User: The target is a 4Fe-4S ferredoxin-type domain-containing protein from Helicobacter: MQKRGGIFGVFSATFGRKADFIPLPYVKNLHALHKCAQCEGKCATSCPEHIIIKNANSTPYLNFMIAGCVFCEQCAHACQELWGDEAPLEIVHTQQPSAIAAKVSIDPLTCLAWQKTLCMSCKDACGENAVIFSGGLYPEIDLGRCSACGLCYARCPSFSITIKGTLT

The starting design is a 70-residue minibinder: NILYRQFYIFKYFAKRNYRYRQRLILRRARYYKKKKNKKLYTVEKRKLKTFKRDYKRELKRQYKIFLRRL

In silico complex, binder last:
């Protein structure tokens, strides 16, 4: 039985939470993350948005309950300062839609807009213009544009946004 | 009648979301104050101010939409 309290153990202690275990941005590959077990996690302390959760002897992950990722690169810089070329996190200067390996979706059963209440909170929060209102009324996530930054998750009044990690 | 229901539903959920996340921000602020981390305490206080402003702005916007549809 796994019990977790406080910041470490309660990743999803909210109404209708849809978050899953979400990897940090800039992850080089899955195998590189094995170094995180030996690491104190300066990626978490360097994050100005304070969205990185680092438990002892574990891989860090993102928590979007209060804020999202602004892709400031601070976590990668801290990681590279410690590990150099062996760092699990690496900044690749591309315009890829997602540096976070995660899929964002909207639950139509609980979404206020899908239930015919006017709501655009997720669109207002999105810096990638990835929230598309199909037929002008109902929001969906354009996965080609979405960076998985999580900003919309914190702004959803009904907690109808699900974010699931996709790192294999 | 349906317009009143729609606005009330949004208002209810928006307030619940705001109060819940406000408590989380306050908890993090208290943690940093206890740890004497003035920099991060100030960051959390700023987040609280921004979050309140955005919440009030969203409510006002929804109210204006509601009035236009009456």

How does it sit?

Advisor: It uses two helices. On the first, binder Phe13 rests against target Leu112, Pro157 and Ser158, while Leu24 and Ile25 cover target Ile66. The second reaches target Glu49, His50, Leu118 and Asp124. All structures and binding outcomes here come from computation, not experiment.

User: What do I9V and R69Q do?

Advisor: Binder Ile9 grazes target Leu112 and Thr117, and Arg69 leans on target Leu118. The predicted effect is negative. The mutant has no reliable pose, so the cause is unclear.

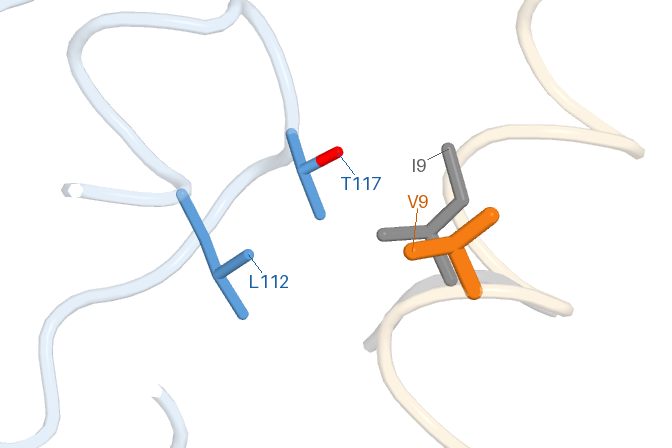
I9V overlaid on the earlier pose, with the old side chain gray, the new one orange, and target Leu112 and Thr117 blue. In every panel, a dashed line is a polar contact in that particular model; a bond that most other predictions lack is treated as absent in the text.

User: And N17H with V43H?

Advisor: Binder Asn17 hydrogen-bonds to the target's Cys156 backbone and touches Pro157 and Phe159; Val43 brushes target His50. The modelled interaction gets stronger, making this the parent, the design that further mutations build on. His17 keeps those contacts and adds target Arg155 and a bond to the Ala154 backbone, while His43 bonds to the target's Pro48 backbone. Either histidine could be helping.

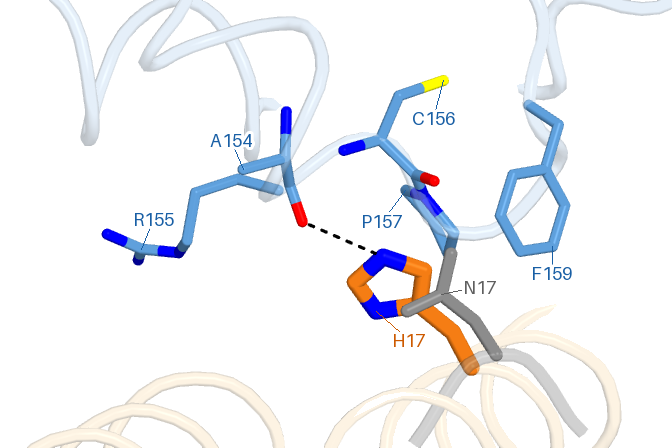
N17H beside target Ala154, Arg155, Cys156, Pro157 and Phe159.

User: What about F10M?

Advisor: Binder Phe10 lies against target Cys119. The predicted effect is strongly negative, and no dependable pose emerges to explain why.

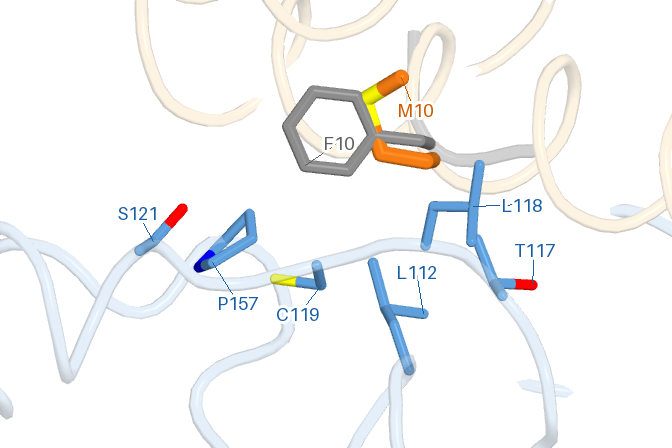
F10M overlaid on the parent's pose, near target Leu118 and Cys119.

User: How about F10L, K47R and I65M?

Advisor: Binder Phe10 touches target Cys119, Lys47 salt-bridges target Glu49, and Ile65 meets target Leu118. The modelled interaction is about unchanged, so the parent stays. Leu10 and Arg47 preserve the old contacts, Arg47 adds target Ile66, and Met65 moves to target Met120. Similar chemistry probably does similar work.

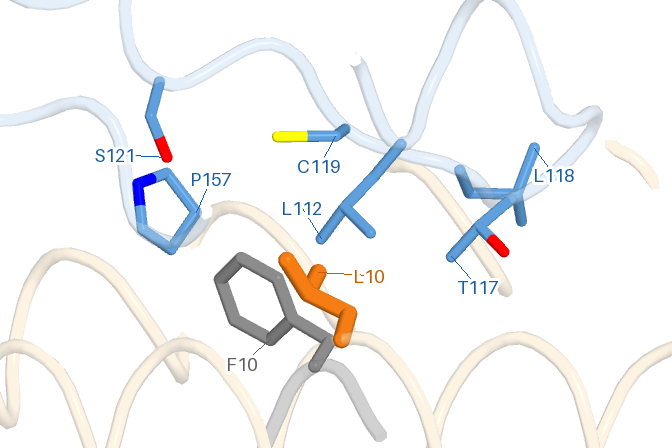
F10L near target Leu118 and Cys119.

User: What happens with A14Q, K47Q and D54E?

Advisor: Binder Ala14 and Asp54 just reach target Pro157 and Arg155, respectively, and Lys47 pairs with target Glu49. The predicted effect is positive, and all three carry forward. Gln14 hydrogen-bonds to target Ser121 and Glu54 salt-bridges target Arg155. Their longer reach may outweigh the salt bridge that Gln47 gives up.

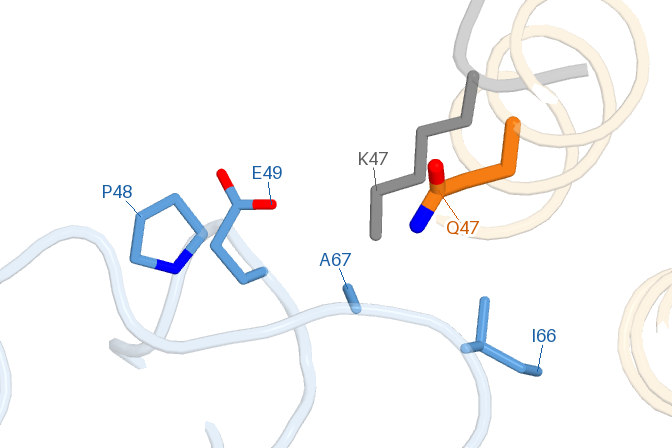
K47Q with target Pro48, Glu49, Ile66 and Ala67.

User: And R61S alone?

Advisor: Binder Arg61 forms a salt bridge with target Asp124. With serine, the modelled interaction gets stronger, and this mutant becomes the parent. Ser61 makes no lasting contact here, so the contacts do not explain the gain.

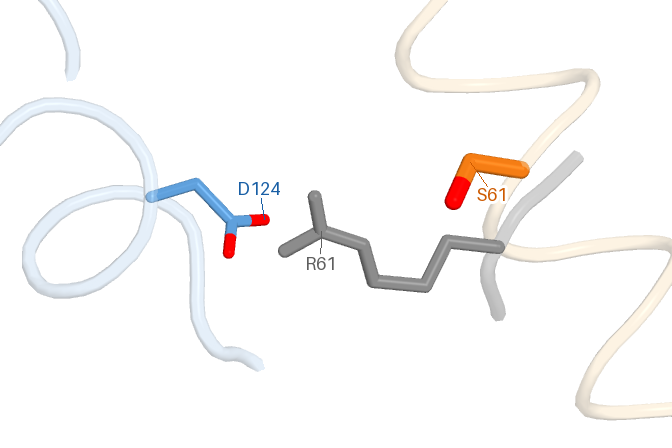
R61S beside target Asp124.

User: What of F10G, I65L and F66Y?

Advisor: Binder Phe10 and Ile65 touch target Cys119 and Leu118, respectively; Phe66 has no regular partner. The predicted effect is neutral, and the parent is kept. Binder Leu3, Phe7 and Tyr66 join Leu65 around target Leu118, while Phe13 and Gln14 lose target Pro157. Gains and losses may cancel.

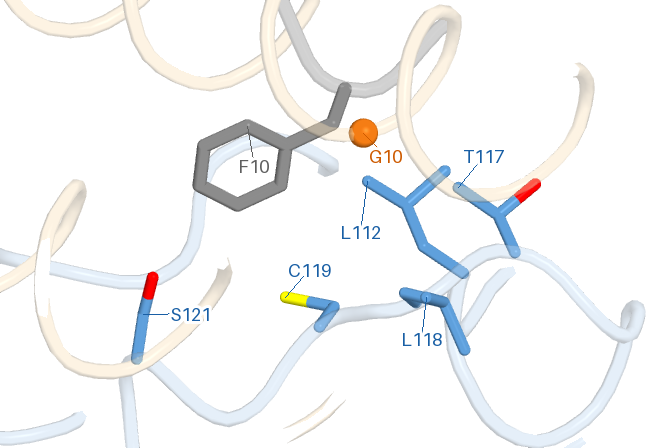
F10G near target Thr117, Leu118 and Cys119.

User: How do F13M and K39R fare?

Advisor: Binder Phe13 sits against target Leu112, Pro157 and Ser158, while Lys39 has no stable contact. The modelled interaction gets much weaker. Met13 touches the same residues and Arg39 stays unengaged. A rigid ring may fill this patch better than a flexible chain, though neither mutation is tested alone.

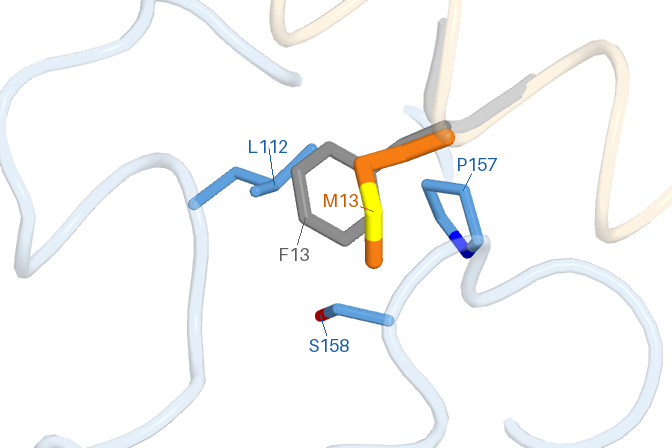
F13M with target Leu112, Pro157 and Ser158.

User: And F51A with F66Y?

Advisor: Binder Phe51 rests on target Ile66, and Phe66 still lacks a partner. This pair has a positive predicted effect and is retained. Neither new residue holds a contact, but binder Arg21 now lies against target Ile66 and Glu58 against target Ser121. Removing bulk may let the helices settle differently.

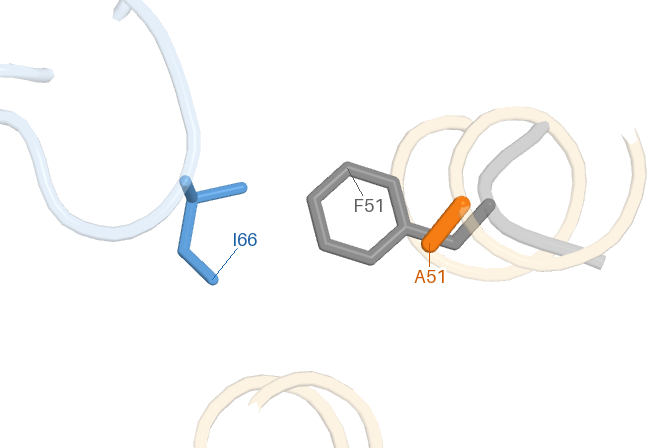
F51A beside target Ile66.

User: What about F10M, R21W and H43T?

Advisor: Binder Phe10, Arg21 and His43 meet target Cys119, Ile66 and His50, respectively, with Arg21 also bonding to the backbone. The predicted effect is large and negative, leaving no trustworthy pose. F10M was already damaging alone, so the other mutations cannot be judged.

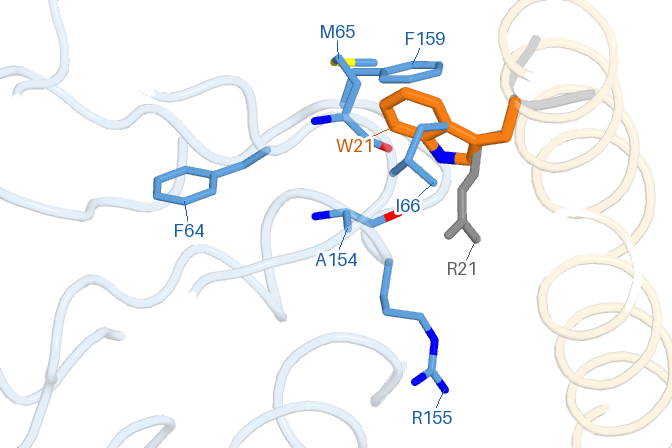
R21W overlaid on the parent's pose, near target Met65, Ile66 and Arg155.

User: What does I9G do?

Advisor: Binder Ile9 now lies against target Thr117. The modelled interaction gets weaker, so isoleucine stays. Gly9 loses that contact and may also loosen the helix.

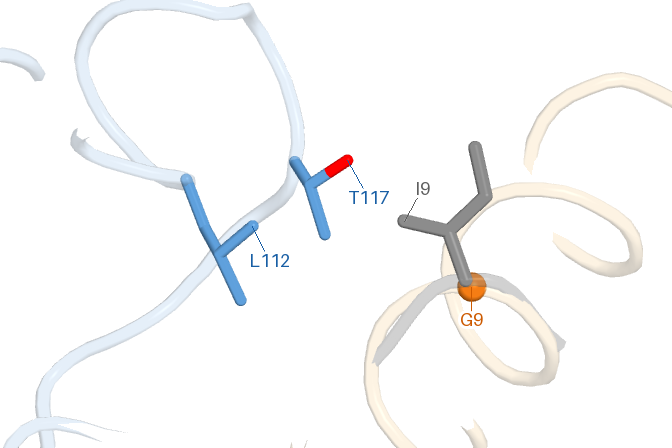
I9G with target Leu112 and Thr117.

User: And F10G, E44Y and Q62V?

Advisor: Binder Phe10 touches target Cys119, Glu44 has no settled partner, and Gln62 bonds to the target's Leu118 backbone. The predicted effect is positive, giving a new parent. The pose shifts, and binder Val62, Leu3 and Gln6 gather on target Leu118, while Gly10 and Tyr44 only skim the target. Glycine may make room for this packing, although an earlier mutant containing it brought no gain.

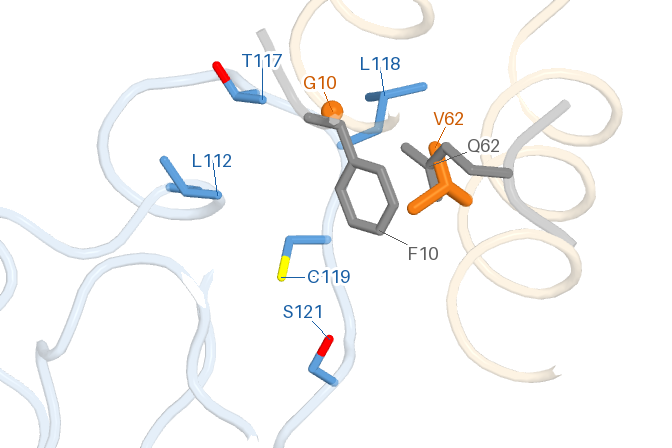
F10G and Q62V near target Thr117, Leu118 and Cys119.

User: How about R57A, E58A and S61R?

Advisor: Binder Arg57 and Glu58 salt-bridge target Asp124 and Arg155, respectively; Ser61 now touches target Met120 and hydrogen-bonds to Asp124. The modelled interaction holds about level, and the parent stands. Both alanines lose their bridges, but Arg61 forms one with target Asp124, perhaps compensating.

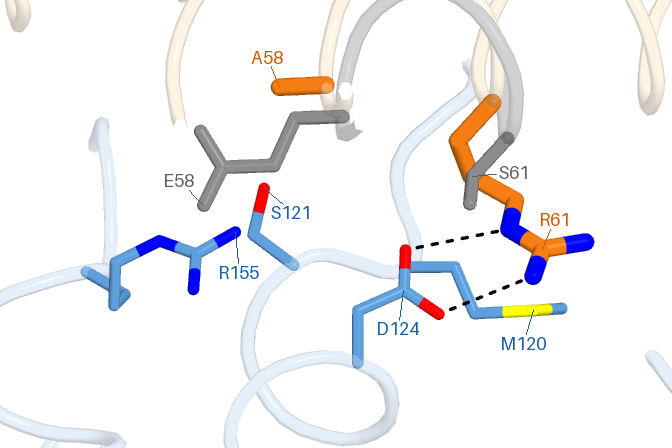
S61R and E58A with target Met120, Ser121, Asp124 and Arg155.

User: What about Q6E?

Advisor: Binder Gln6 bonds to the target's Lys116 backbone and touches Leu118. There is little predicted effect, so glutamine remains. Glu6 keeps the packing and bonds to target Thr117 instead, apparently an even trade.

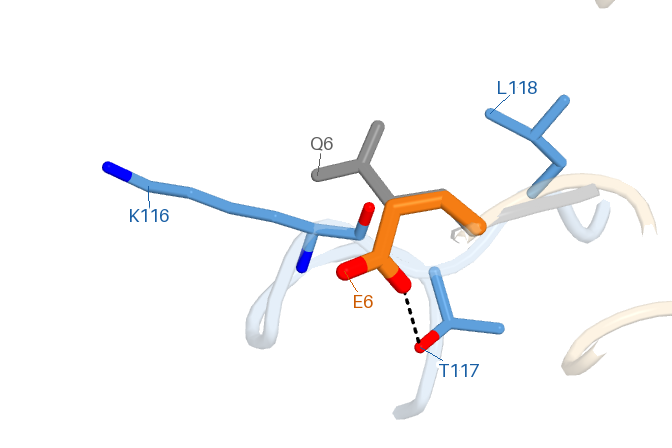
Q6E beside target Lys116, Thr117 and Leu118.

User: And Q14A, R57S and V62F?

Advisor: Binder Gln14 hydrogen-bonds to target Ser121, Arg57 pairs with target Asp124, and Val62 touches target Leu118. The modelled interaction gets weaker. Phe62 reaches target Leu118 and Cys119, but Ala14 and Ser57 lose contact. The missing polar bonds may cost more than the ring supplies.

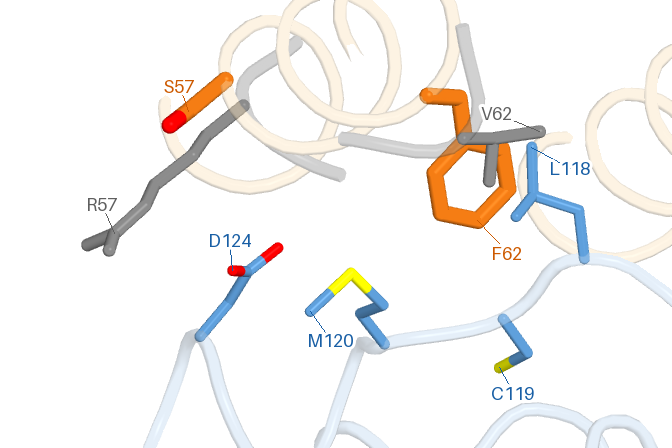
V62F and R57S with target Leu118, Cys119, Met120 and Asp124.

User: What does E54Q do?

Advisor: Binder Glu54 lies along target Arg155 and salt-bridges it. The predicted effect is neutral, and the parent stays. Gln54 keeps only the packing, suggesting that this charge is dispensable, perhaps because binder Glu58 pairs with the same arginine.

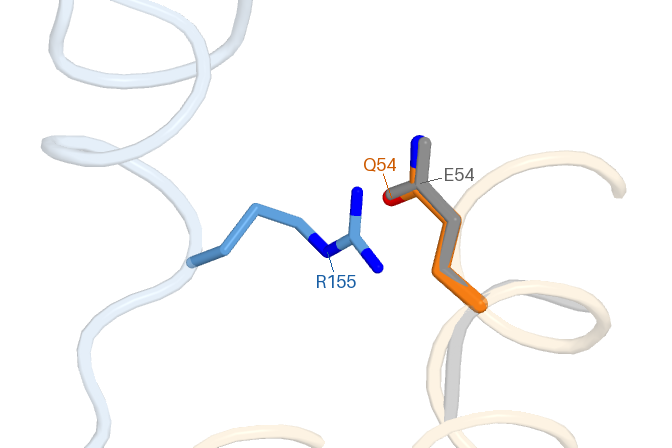
E54Q beside target Arg155.

User: Which design is best overall?

Advisor: The mutant that added F10G, E44Y and Q62V: NILYRQFYIGKYFQKRHYRYRQRLILRRARYYKKKKNKKLYTHYKRQLKTAKREYKRELKSVYKIYLRRL

It also carries A14Q, N17H, V43H, K47Q, F51A, D54E, R61S and F66Y. Its modelled interaction is far stronger than the starting design's, and its interface is predicted with confidence.

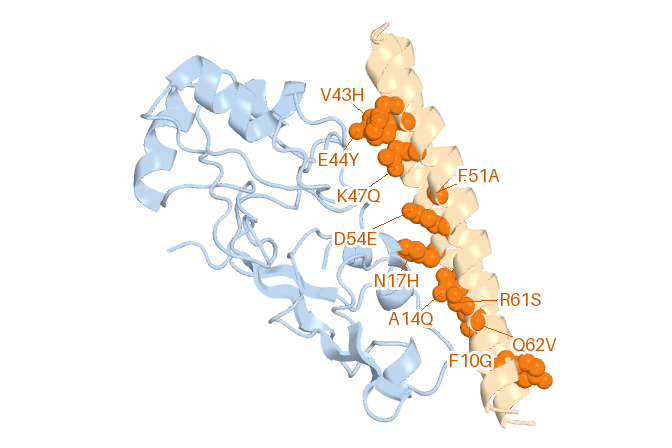
The final complex, with the target pale blue, the binder pale orange and the mutated side chains as orange spheres.

User: So what does this target want from a binder?

Advisor: The predictions favor nonpolar cover for its hydrophobic patches: binder Leu3, Val62, Ile65 and Tyr66 around target Leu118, Leu24 and Ile25 on target Ile66, and probably an aromatic ring at binder position 13 against target Leu112. Binder Ile9 adds useful packing on target Thr117.

They also favor polar side chains with enough reach: binder Gln14 to target Ser121, His17 to the target's Ala154 backbone, and a partner for target Asp124 at binder position 57 or 61. Binder positions 6 and 54 accept either glutamine or glutamate.

They disfavor glycine at binder position 9, methionine at 10 and probably 13, and the combination of shortening 14 and 57 while enlarging 62. Position 10 needs no ring, since leucine and glycine are both tolerated alongside other mutations.